User: Which surface of glutathione peroxidase from Oxalobacteraceae does this nanobody cover at the outset? Both chains are numbered sequentially, with no antibody scheme.
Target sequence: MNDTQNRPPFPDRLSVDPRSPYYNAAIFEHDVGIKLNDKERFEVEEYCISEGWIKVPAGKALDRKGNPLMTKVKGTVEPFYR
Starting nanobody: EVQLQASGGGFVQPGGSLRLSCAASGATDGIRSMGWFRQAPGKEREFVSAISLGIGNKHYYADSVKGRFTISRDNSKNTVYLQMNSLRAEDTATYYCAWSLRYSPRSDYQYWGQGTQVTVSS

Structure prediction before any mutation:
């Protein structure tokens, strides 16, 4: 009951960054996963289904503020609730 | 400011189990990794386990604990757990929880809890 009633639909674009316009706290109250080209991916900072990408760390590199540098990986994006 | 409280340590016989908890209070926005480390007397602190938090969580384990320890978290309570099964004498150490603002599961943690002692002995 709880899982189904409180599980918002996944948006076209979603970010973990609370300052992003694509942030959605209600989704992150649940255990979520994501696939790219039918393979589960991890440490995903942001996705966009219509543009077909996920944003992930570019190795261990950091920007000047100490945040991970990010890169987009193209493919078919499928978020899901576990 | 994030404050971490680790608990659940104790004395246990070899082959026994313990469950450690790490509760966080304060501002937890931007946390990307939660980890457990341990330090035995006379040794350097070593990585035990971590969970990364992005879209799609991932669980990490040191080779020495794979299959015996399980990391998990309670999304609603900002609490991470370490279930330790099949404990051995070499697991004896002070265990520390830590949180990171980066996806750095094995290092680079900015917030550290006080340790909890785990002693595995006959």
């Amino acid at each position: 009951m709880n899982d189904t009633q409180n599980r918002p639909p996944f948006p076209d674009r979603l970010s973990v960054d609370p300052r992003s316009p694509y942030y959605n706290a209600a989704i992150f109250e649940h255990d979520v996963g994501i696939k790219l080209n039918d393979k589960e991916r991890f440490e995903v900072e942001e996705y966009c289904i219509s543009e077909g990408w996920i944003k992930v760390p570019a190795g261990k590199a950091l920007d000047r503020k100490g945040n991970p540098l990010m890169t987009k990986v193209k493919g078919t994006v499928e978020p899901f609730y576990r | 400011e994030v404050q971490l409280q680790a608990s659940g340590g104790g004395f246990v016989q070899p082959g026994g189990s313990l469950r450690l908890s790490c509760a966080a209070s304060g501002a937890t926005d931007g946390i990307r990794s939660m980890g457990w480390f341990r330090q035995a007397p006379g040794k350097e602190r070593e990585f035990v386990s971590a969970i990364s938090l992005g879209i799609g969580n991932k669980h990490y384990y040191a080779d020495s604990v794979k299959g015996r320890f399980t990391i998990s978290r309670d999304n609603s309570k900002n609490t991470v757990y370490l279930q330790m099964n099949s404990l051995r004498a070499e697991d004896t150490a002070t265990y520390y929880c830590a949180w990171s603002l980066r996806y750095s599961p094995r290092s680079d943690y900015q917030y550290w809890g006080q340790g909890t002692q785990v002693t595995v002995s006959s």

Model: In the model, it covers a mostly nonpolar patch edged with acids. Binder Ile55, in CDR2, packs on target Leu14, Val16, Phe28, Ile34 and Val44, and its backbone pairs with that of Val44. Beside it, binder Arg32 (CDR1) forms a salt bridge with target Glu45, and binder Tyr103 (CDR3) hydrogen-bonds to Glu45 while packing on Glu43 and Pro57. All structures and outcomes here are computed: a prediction model scores each interface, and no experiment has confirmed any of it.

User: Tighter or looser binding after Asn57→Ser in CDR2 with Leu101→Val in CDR3?

Model: Tighter, by prediction, so both substitutions join the working design. Asn57 only grazes target Asp31, Val32, Phe42 and Arg82, and Ser57 still brushes the last three. Leu101 has no steady partner, whereas Val101 packs on target Leu62, a match of nonpolar side chains that may help. Elsewhere, binder Asp29 gains a salt bridge with Arg19. The two effects can't be separated.

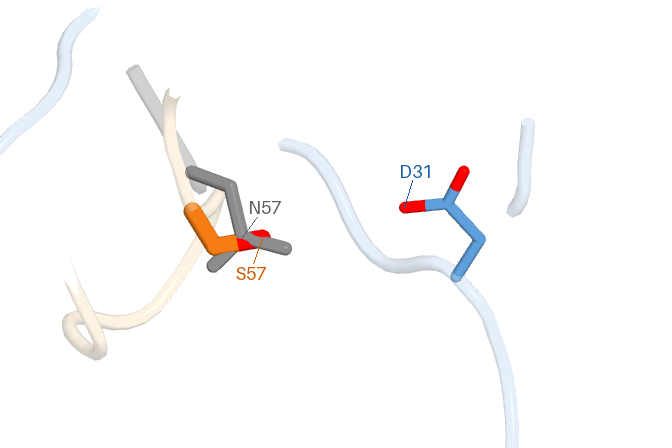
Close-up of Asn57→Ser, with the old side chain in gray, the new one in orange and target Asp31 in blue. Each close-up shows one of several predicted models, with close polar atoms joined by dashes; only those that persist from model to model count as bonds in the text.

User: Which better describes the Gly54→Pro, Ser57→Arg, Tyr103→Phe mutant: a stronger binder than the working design, or a weaker one?

Model: A weaker one, the model predicts, so the working design stands. In CDR2, Pro54 does pack on target Val16 and Phe28, which Gly54 did not, while Arg57 merely skims Val32 and Phe42. In CDR3, Phe103 packs on Glu43, Pro57, Pro68 and Met70 but loses tyrosine's hydrogen bond to Glu45. That missing hydroxyl is a likely contributor, though three changes arrive together.

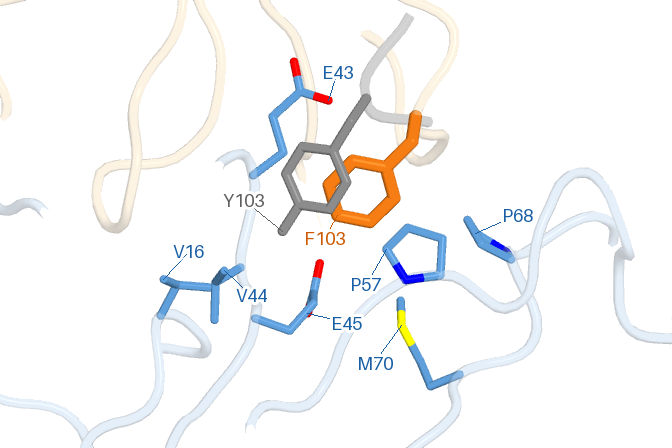
Close-up of Tyr103→Phe near target Glu43, Glu45, Pro57, Pro68 and Met70.

User: Does combining Asp29→Gly and Gly30→Pro in CDR1 with Leu53→Ala in CDR2 reduce how well the binder holds onto the target?

Model: No, the hold is predicted to become firmer, and all three substitutions are kept. This happens even though Asp29 gives up its salt bridge with target Arg19. Pro30 now packs on Val16 and Asp17, where Gly30 had no steady contact, and Ala53 grazes Val16 much as Leu53 did. Neighbouring Thr28 gains hydrogen bonds to Arg19, Lys65 and Asn67. Proline's added nonpolar surface may be part of the gain.

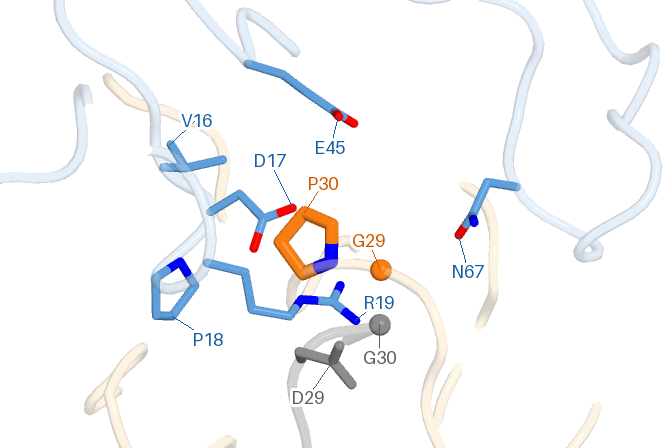
Close-up of Gly30→Pro and Asp29→Gly near target Val16, Asp17, Arg19 and Asn67.

User: How should the Gly29→Phe, Arg102→Tyr mutant be ranked against the working design in binding the target?

Model: Below it, according to the prediction, and neither substitution is kept. In CDR1, Phe29 does no more than graze target Asp17 and Arg19, and Thr28 beside it loses its hydrogen bonds to Lys65 and Asn67. In CDR3, Tyr102 packs on Lys60 and Leu62 but lacks the hydrogen bond Arg102 made to the backbone of Lys60. The lost polar contacts plausibly outweigh the added aromatic bulk.

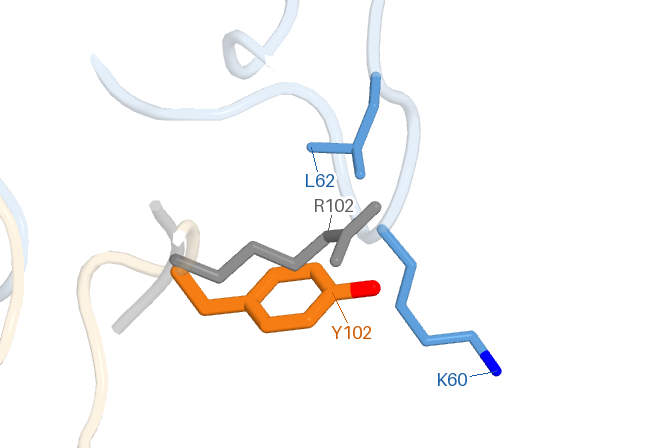
Close-up of Arg102→Tyr near target Lys60 and Leu62.

User: How would you characterise the impact of Thr28→Gln in CDR1 plus Tyr103→Phe in CDR3 on the bound state?

Model: It is strongly destabilised in the model, so Thr28 and Tyr103 stay. Thr28 hydrogen-bonds to target Arg19, Lys65 and Asn67; Gln28 only brushes Arg19. Phe103 again lacks the hydrogen bond to Glu45, and this time packs on Glu43 alone. Losing polar contacts at both sites probably matters, but the pair doesn't show which loss costs more.

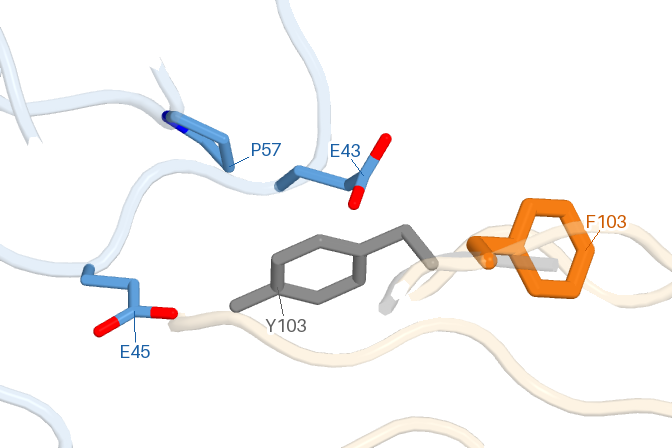
Close-up of Tyr103→Phe near target Glu43, Glu45 and Pro57.

User: What is the effect of Arg32→Met in CDR1 and Lys58→Trp in CDR2 on how well the binder recognises the target?

Model: Recognition suffers badly in the prediction, and the working design is unchanged. Arg32 holds a salt bridge with target Glu45, a hydrogen bond to Asn67 and packing on Asn67 and Pro68. Met32 is left skimming Val16. Trp58 grazes Phe42, on which Lys58 packed. An uncharged methionine cannot pair with Glu45, which probably accounts for some of the drop.

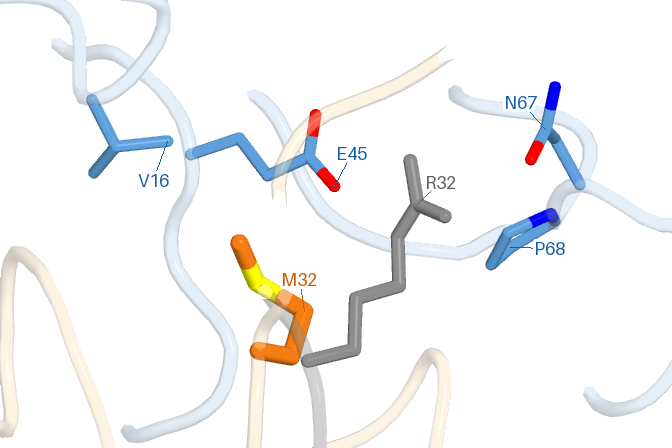
Close-up of Arg32→Met near target Val16, Glu45, Asn67 and Pro68.

User: Tighter or looser after Gly56→Val in CDR2 and Arg102→His in CDR3?

Model: Tighter, the model expects, and both substitutions carry forward. Gly56 just touches target Val32, Gly33 and Phe42, while Val56 packs on Gly33, Ile34 and Phe42. His102 keeps Arg102's packing on Leu62 and adds Lys60, but forgoes the hydrogen bond to the Lys60 backbone. Valine's extra nonpolar surface may favor binding here, though histidine's share is unknown.

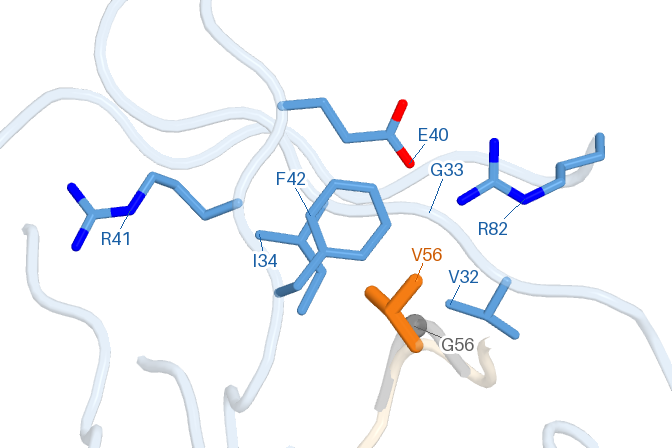
Close-up of Gly56→Val near target Val32, Gly33, Ile34 and Phe42.

User: Is the mutant with Arg32→Lys in CDR1 and Tyr103→Glu in CDR3 a stronger binder than the working design, or a weaker one?

Model: A much weaker one, by prediction, so neither substitution is retained. The model doesn't settle on a placement for this mutant, so its new contacts can't be read. What is at stake is Arg32's salt bridge with target Glu45 and Tyr103's contacts with Glu43, Glu45 and Pro57. Glutamate would bring negative charge towards two acids, a probable source of repulsion.

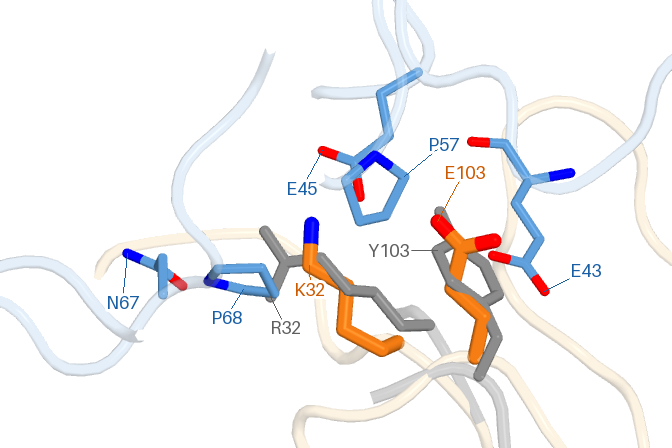
Close-up of Tyr103→Glu and Arg32→Lys, laid onto the earlier design's pose, near target Glu43, Glu45, Asn67 and Pro68.

User: Does Ile55→Tyr in CDR2, together with His102→Leu in CDR3, reduce the binder's hold on the target?

Model: Yes, the predicted hold is greatly reduced, and Ile55 and His102 remain. Tyr55 still packs across most of the nonpolar patch and even hydrogen-bonds to the backbone of target Leu14. Its own backbone, however, pairs with Val32 instead of Val44, and Thr28 loses its hydrogen bonds to Lys65 and Asn67. Leu102 keeps Lys60 but not Leu62. Tyrosine's larger size may fit less well where isoleucine sat.

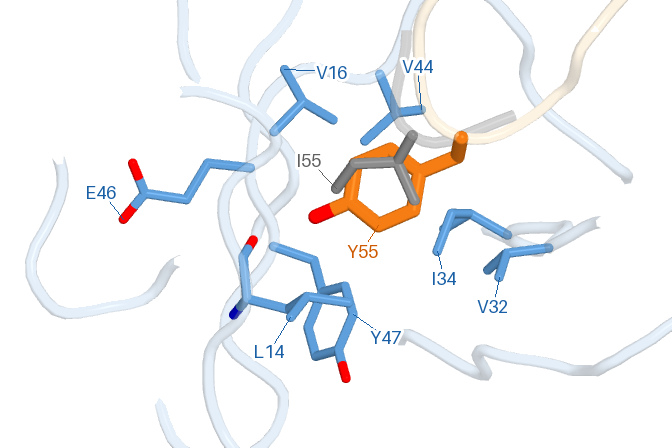
Close-up of Ile55→Tyr near target Leu14, Val16, Val32, Ile34 and Val44.

User: How should the Val56→Ala, Ser104→Asp mutant rank against the working design?

Model: Above it, in the model's estimate, so Ala56 and Asp104 are adopted. In CDR2, Ala56 keeps the packing on target Gly33 and Phe42 but gives up Ile34. In CDR3, Asp104 has no steady contact, where Ser104 grazed Lys60. Elsewhere, the backbone of Ala27 gains a hydrogen bond to Arg19. The contacts at the changed positions don't explain the improvement.

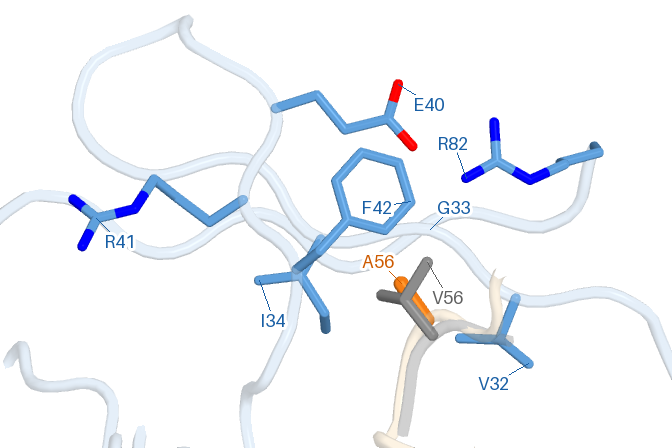
Close-up of Val56→Ala near target Gly33, Ile34 and Phe42.

User: What do Ile55→Met in CDR2 and Val101→Ala in CDR3 do to the bound state?

Model: They are predicted to destabilise it severely, and both are dropped. Yet Met55 keeps nearly all of Ile55's packing and its backbone pairing with target Val44, and Ala101 still packs on Leu62. Hydrogen bonds disappear elsewhere, from Ala27 to Arg19, Thr28 to Asn67 and Asn75 to Val16. The local contacts alone don't account for so large a fall.

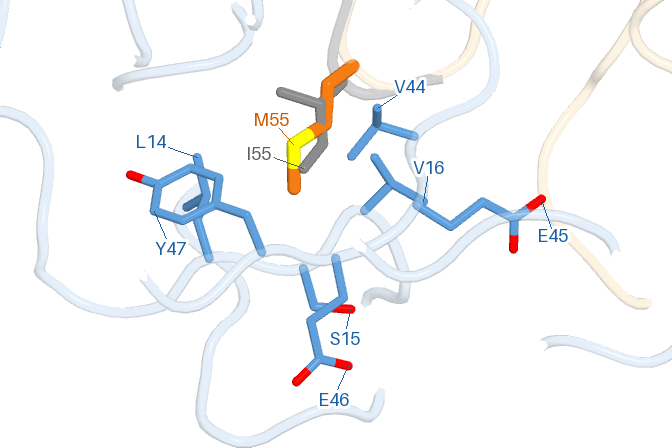
Close-up of Ile55→Met near target Leu14, Ser15, Val16, Val44 and Tyr47.

User: How do Gly54→Tyr and Ala56→Trp, both in CDR2, affect recognition of the target?

Model: Recognition is predicted to suffer greatly, so Gly54 and Ala56 stay. No reliable placement emerges, leaving the new contacts unknown. Before the change, Gly54 skims target Val16 and Val44, and Ala56 packs on Gly33 and Phe42. Two large aromatic rings replacing two very small residues are likely to crowd this close-packed area.

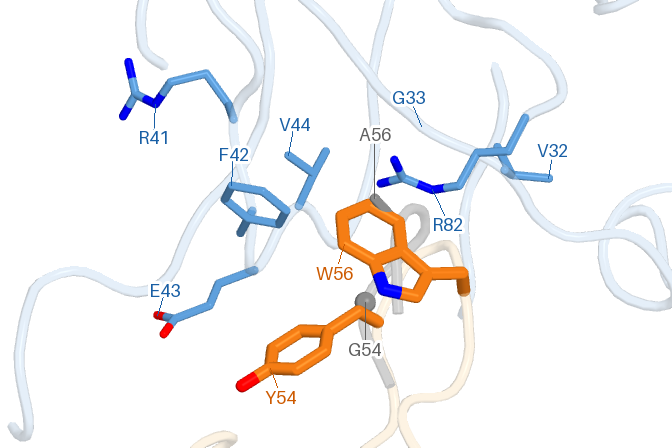
Close-up of Ala56→Trp and Gly54→Tyr near target Gly33, Phe42 and Val44.

User: Tighter or looser with Pro30→Leu in CDR1, Ile55→Arg in CDR2 and His102→Tyr in CDR3?

Model: Far looser, by prediction, and none of the three is kept. The modelled position is again too uncertain to read. In the working design, Pro30 packs on target Val16 and Asp17, His102 on Lys60, and Ile55 on the nonpolar patch around Leu14, Phe28 and Ile34. Placing arginine's charge against that patch is probably unfavorable, though the other two changes may also contribute.

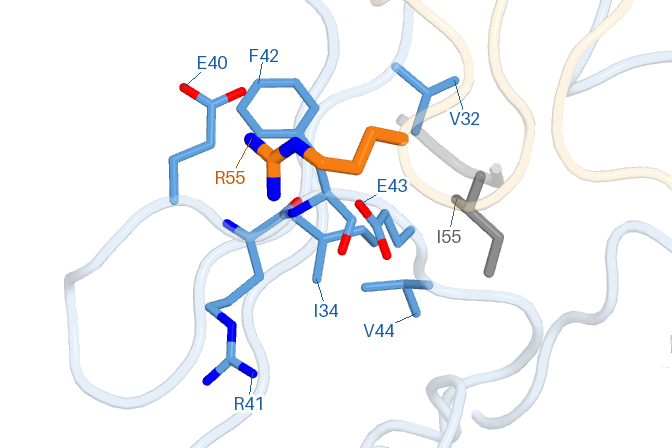
Close-up of Ile55→Arg, laid onto the earlier design's pose, near target Val32, Ile34, Phe42 and Val44.

User: Is the Arg32→Gln, Ile55→Tyr mutant the stronger binder, or the weaker?

Model: The weaker by a wide margin, the model predicts, so Arg32 and Ile55 are retained. Its pose is unresolved too, so what Gln32 and Tyr55 touch is unknown. Glutamine is polar but uncharged, so it cannot replace Arg32's salt bridge with target Glu45. That is a plausible part of the loss, alongside the change at the nonpolar patch.

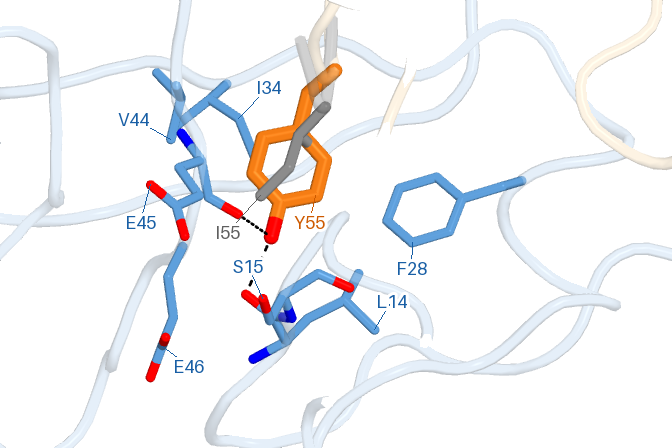
Close-up of Ile55→Tyr near target Leu14, Phe28, Ile34 and Val44.

User: Does the CDR1 pair Ala27→Phe and Pro30→Ser reduce the hold on the target?

Model: Yes, substantially in the prediction, and the working design keeps Ala27 and Pro30. Phe27 finds no steady contact, and the backbone hydrogen bond from Ala27 to target Arg19 is gone. Ser30 grazes Asn67 instead of packing on Val16 and Asp17. Small, polar serine offers less nonpolar surface than proline, which may be one cause.

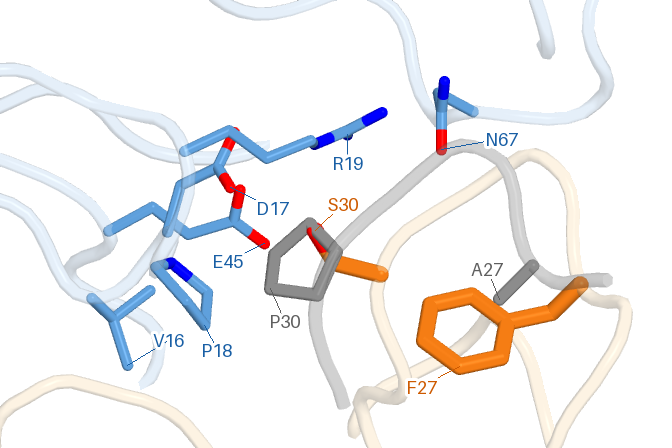
Close-up of Pro30→Ser and Ala27→Phe near target Val16, Asp17, Arg19 and Asn67.

User: Where does the mutant with Arg32→Leu in CDR1 and Tyr103→Glu in CDR3 rank?

Model: Far below the working design, by the model's reckoning, so it is set aside. Leu32 packs on target Pro57 and Pro68 but has no charge to offer Glu45. Glu103 still packs on Glu43, now with like charges close together, and loses the hydrogen bond to Glu45. Poor charge matching at both positions is the likeliest reason.

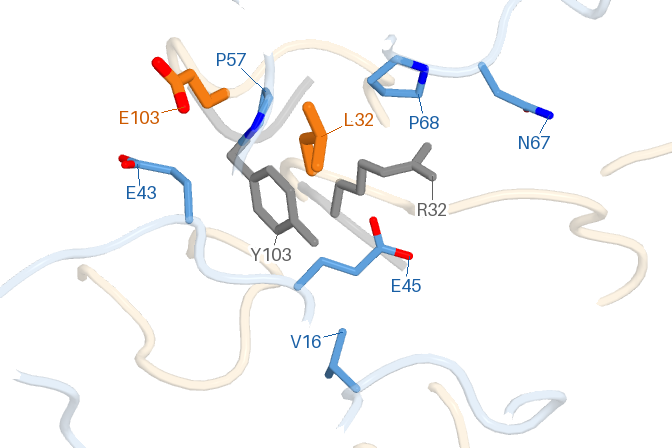
Close-up of Arg32→Leu and Tyr103→Glu near target Glu43, Glu45, Pro57 and Pro68.

User: And the impact of Thr28→Ser with Arg32→Lys, both in CDR1, on the bound state?

Model: The bound state is heavily destabilised in the prediction, and neither substitution is carried forward. Ser28 barely meets target Arg19 and makes none of Thr28's hydrogen bonds to Lys65 and Asn67. Lys32 packs on Pro68 but forms no salt bridge with Glu45. Since lysine is also positively charged, charge alone seems insufficient at position 32.

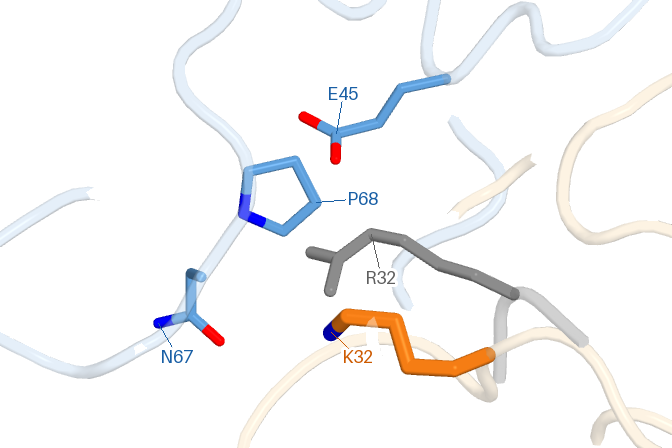
Close-up of Arg32→Lys near target Glu45, Asn67 and Pro68.

User: How do Ala56→Gly in CDR2 and His102→Arg in CDR3 change recognition?

Model: Recognition is predicted to suffer, so Ala56 and His102 stay. Gly56 only skims the strand residues and Phe42, on which Ala56 packed. Arg102 actually gains a hydrogen bond to the backbone of target Lys60 and packing on Leu62. Glycine's missing side chain may matter, as may the lost backbone hydrogen bonds from Ala27 and Thr28.

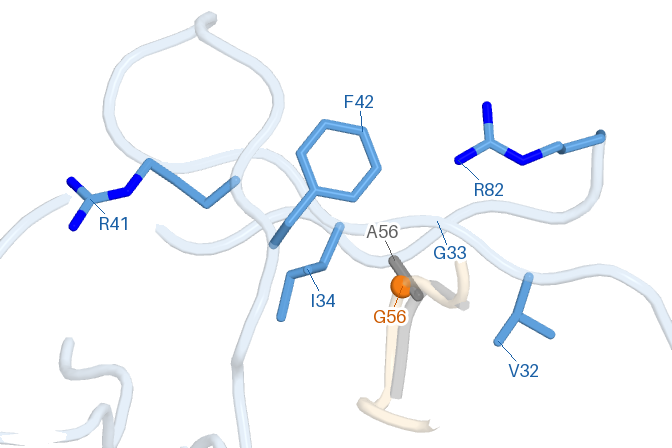
Close-up of Ala56→Gly near target Val32, Gly33, Ile34 and Phe42.

User: Which design is best overall, then?

Model: The working design as it now stands, predicted to bind far better than the start. It carries Gly29, Pro30, Ala53, Ala56, Ser57, Val101, His102 and Asp104.
Final nanobody: EVQLQASGGGFVQPGGSLRLSCAASGATGPIRSMGWFRQAPGKEREFVSAISAGIASKHYYADSVKGRFTISRDNSKNTVYLQMNSLRAEDTATYYCAWSVHYDPRSDYQYWGQGTQVTVSS

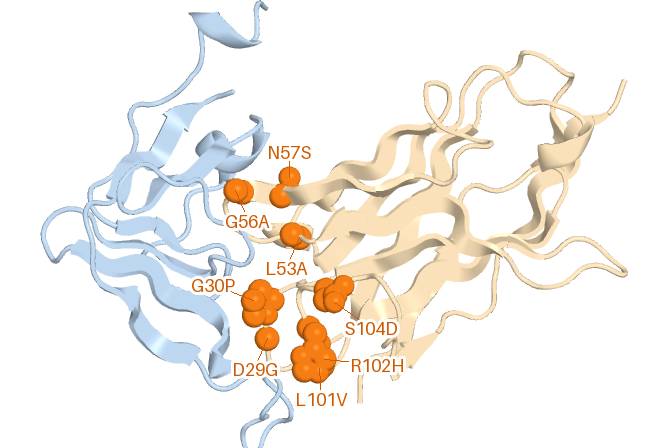
The whole final complex, with the target in pale blue, the binder in pale orange and the side chains that differ from the start as orange spheres.

User: What does this target want from a binder?

Model: The predictions favor a nonpolar center with well-matched polar contacts around it. At position 55, isoleucine suits the patch formed by target Leu14, Val16, Phe28, Ile34 and Val44; every mutant with tyrosine, methionine or arginine there fares far worse. At 32, arginine serves Glu45, Asn67 and Pro68 together, and no set containing lysine, glutamine, methionine or leucine matches it. At 103, tyrosine combines packing with a hydrogen bond to Glu45; avoid losing its hydroxyl or adding negative charge beside Glu43.

Around these, threonine at 28 supplies hydrogen bonds to Lys65 and Asn67, and proline at 30 packs on Val16 and Asp17. Position 56 favors a small nonpolar side chain, with alanine in the best design; glycine offers too little and tryptophan is probably too much. Keep glycine at 54, and a modest nonpolar residue such as valine at 101, facing Leu62. Histidine at 102 appears in the best design, but its contacts don't show why. Every trial changes at least two residues, so each of these preferences is an inference, not an isolated effect.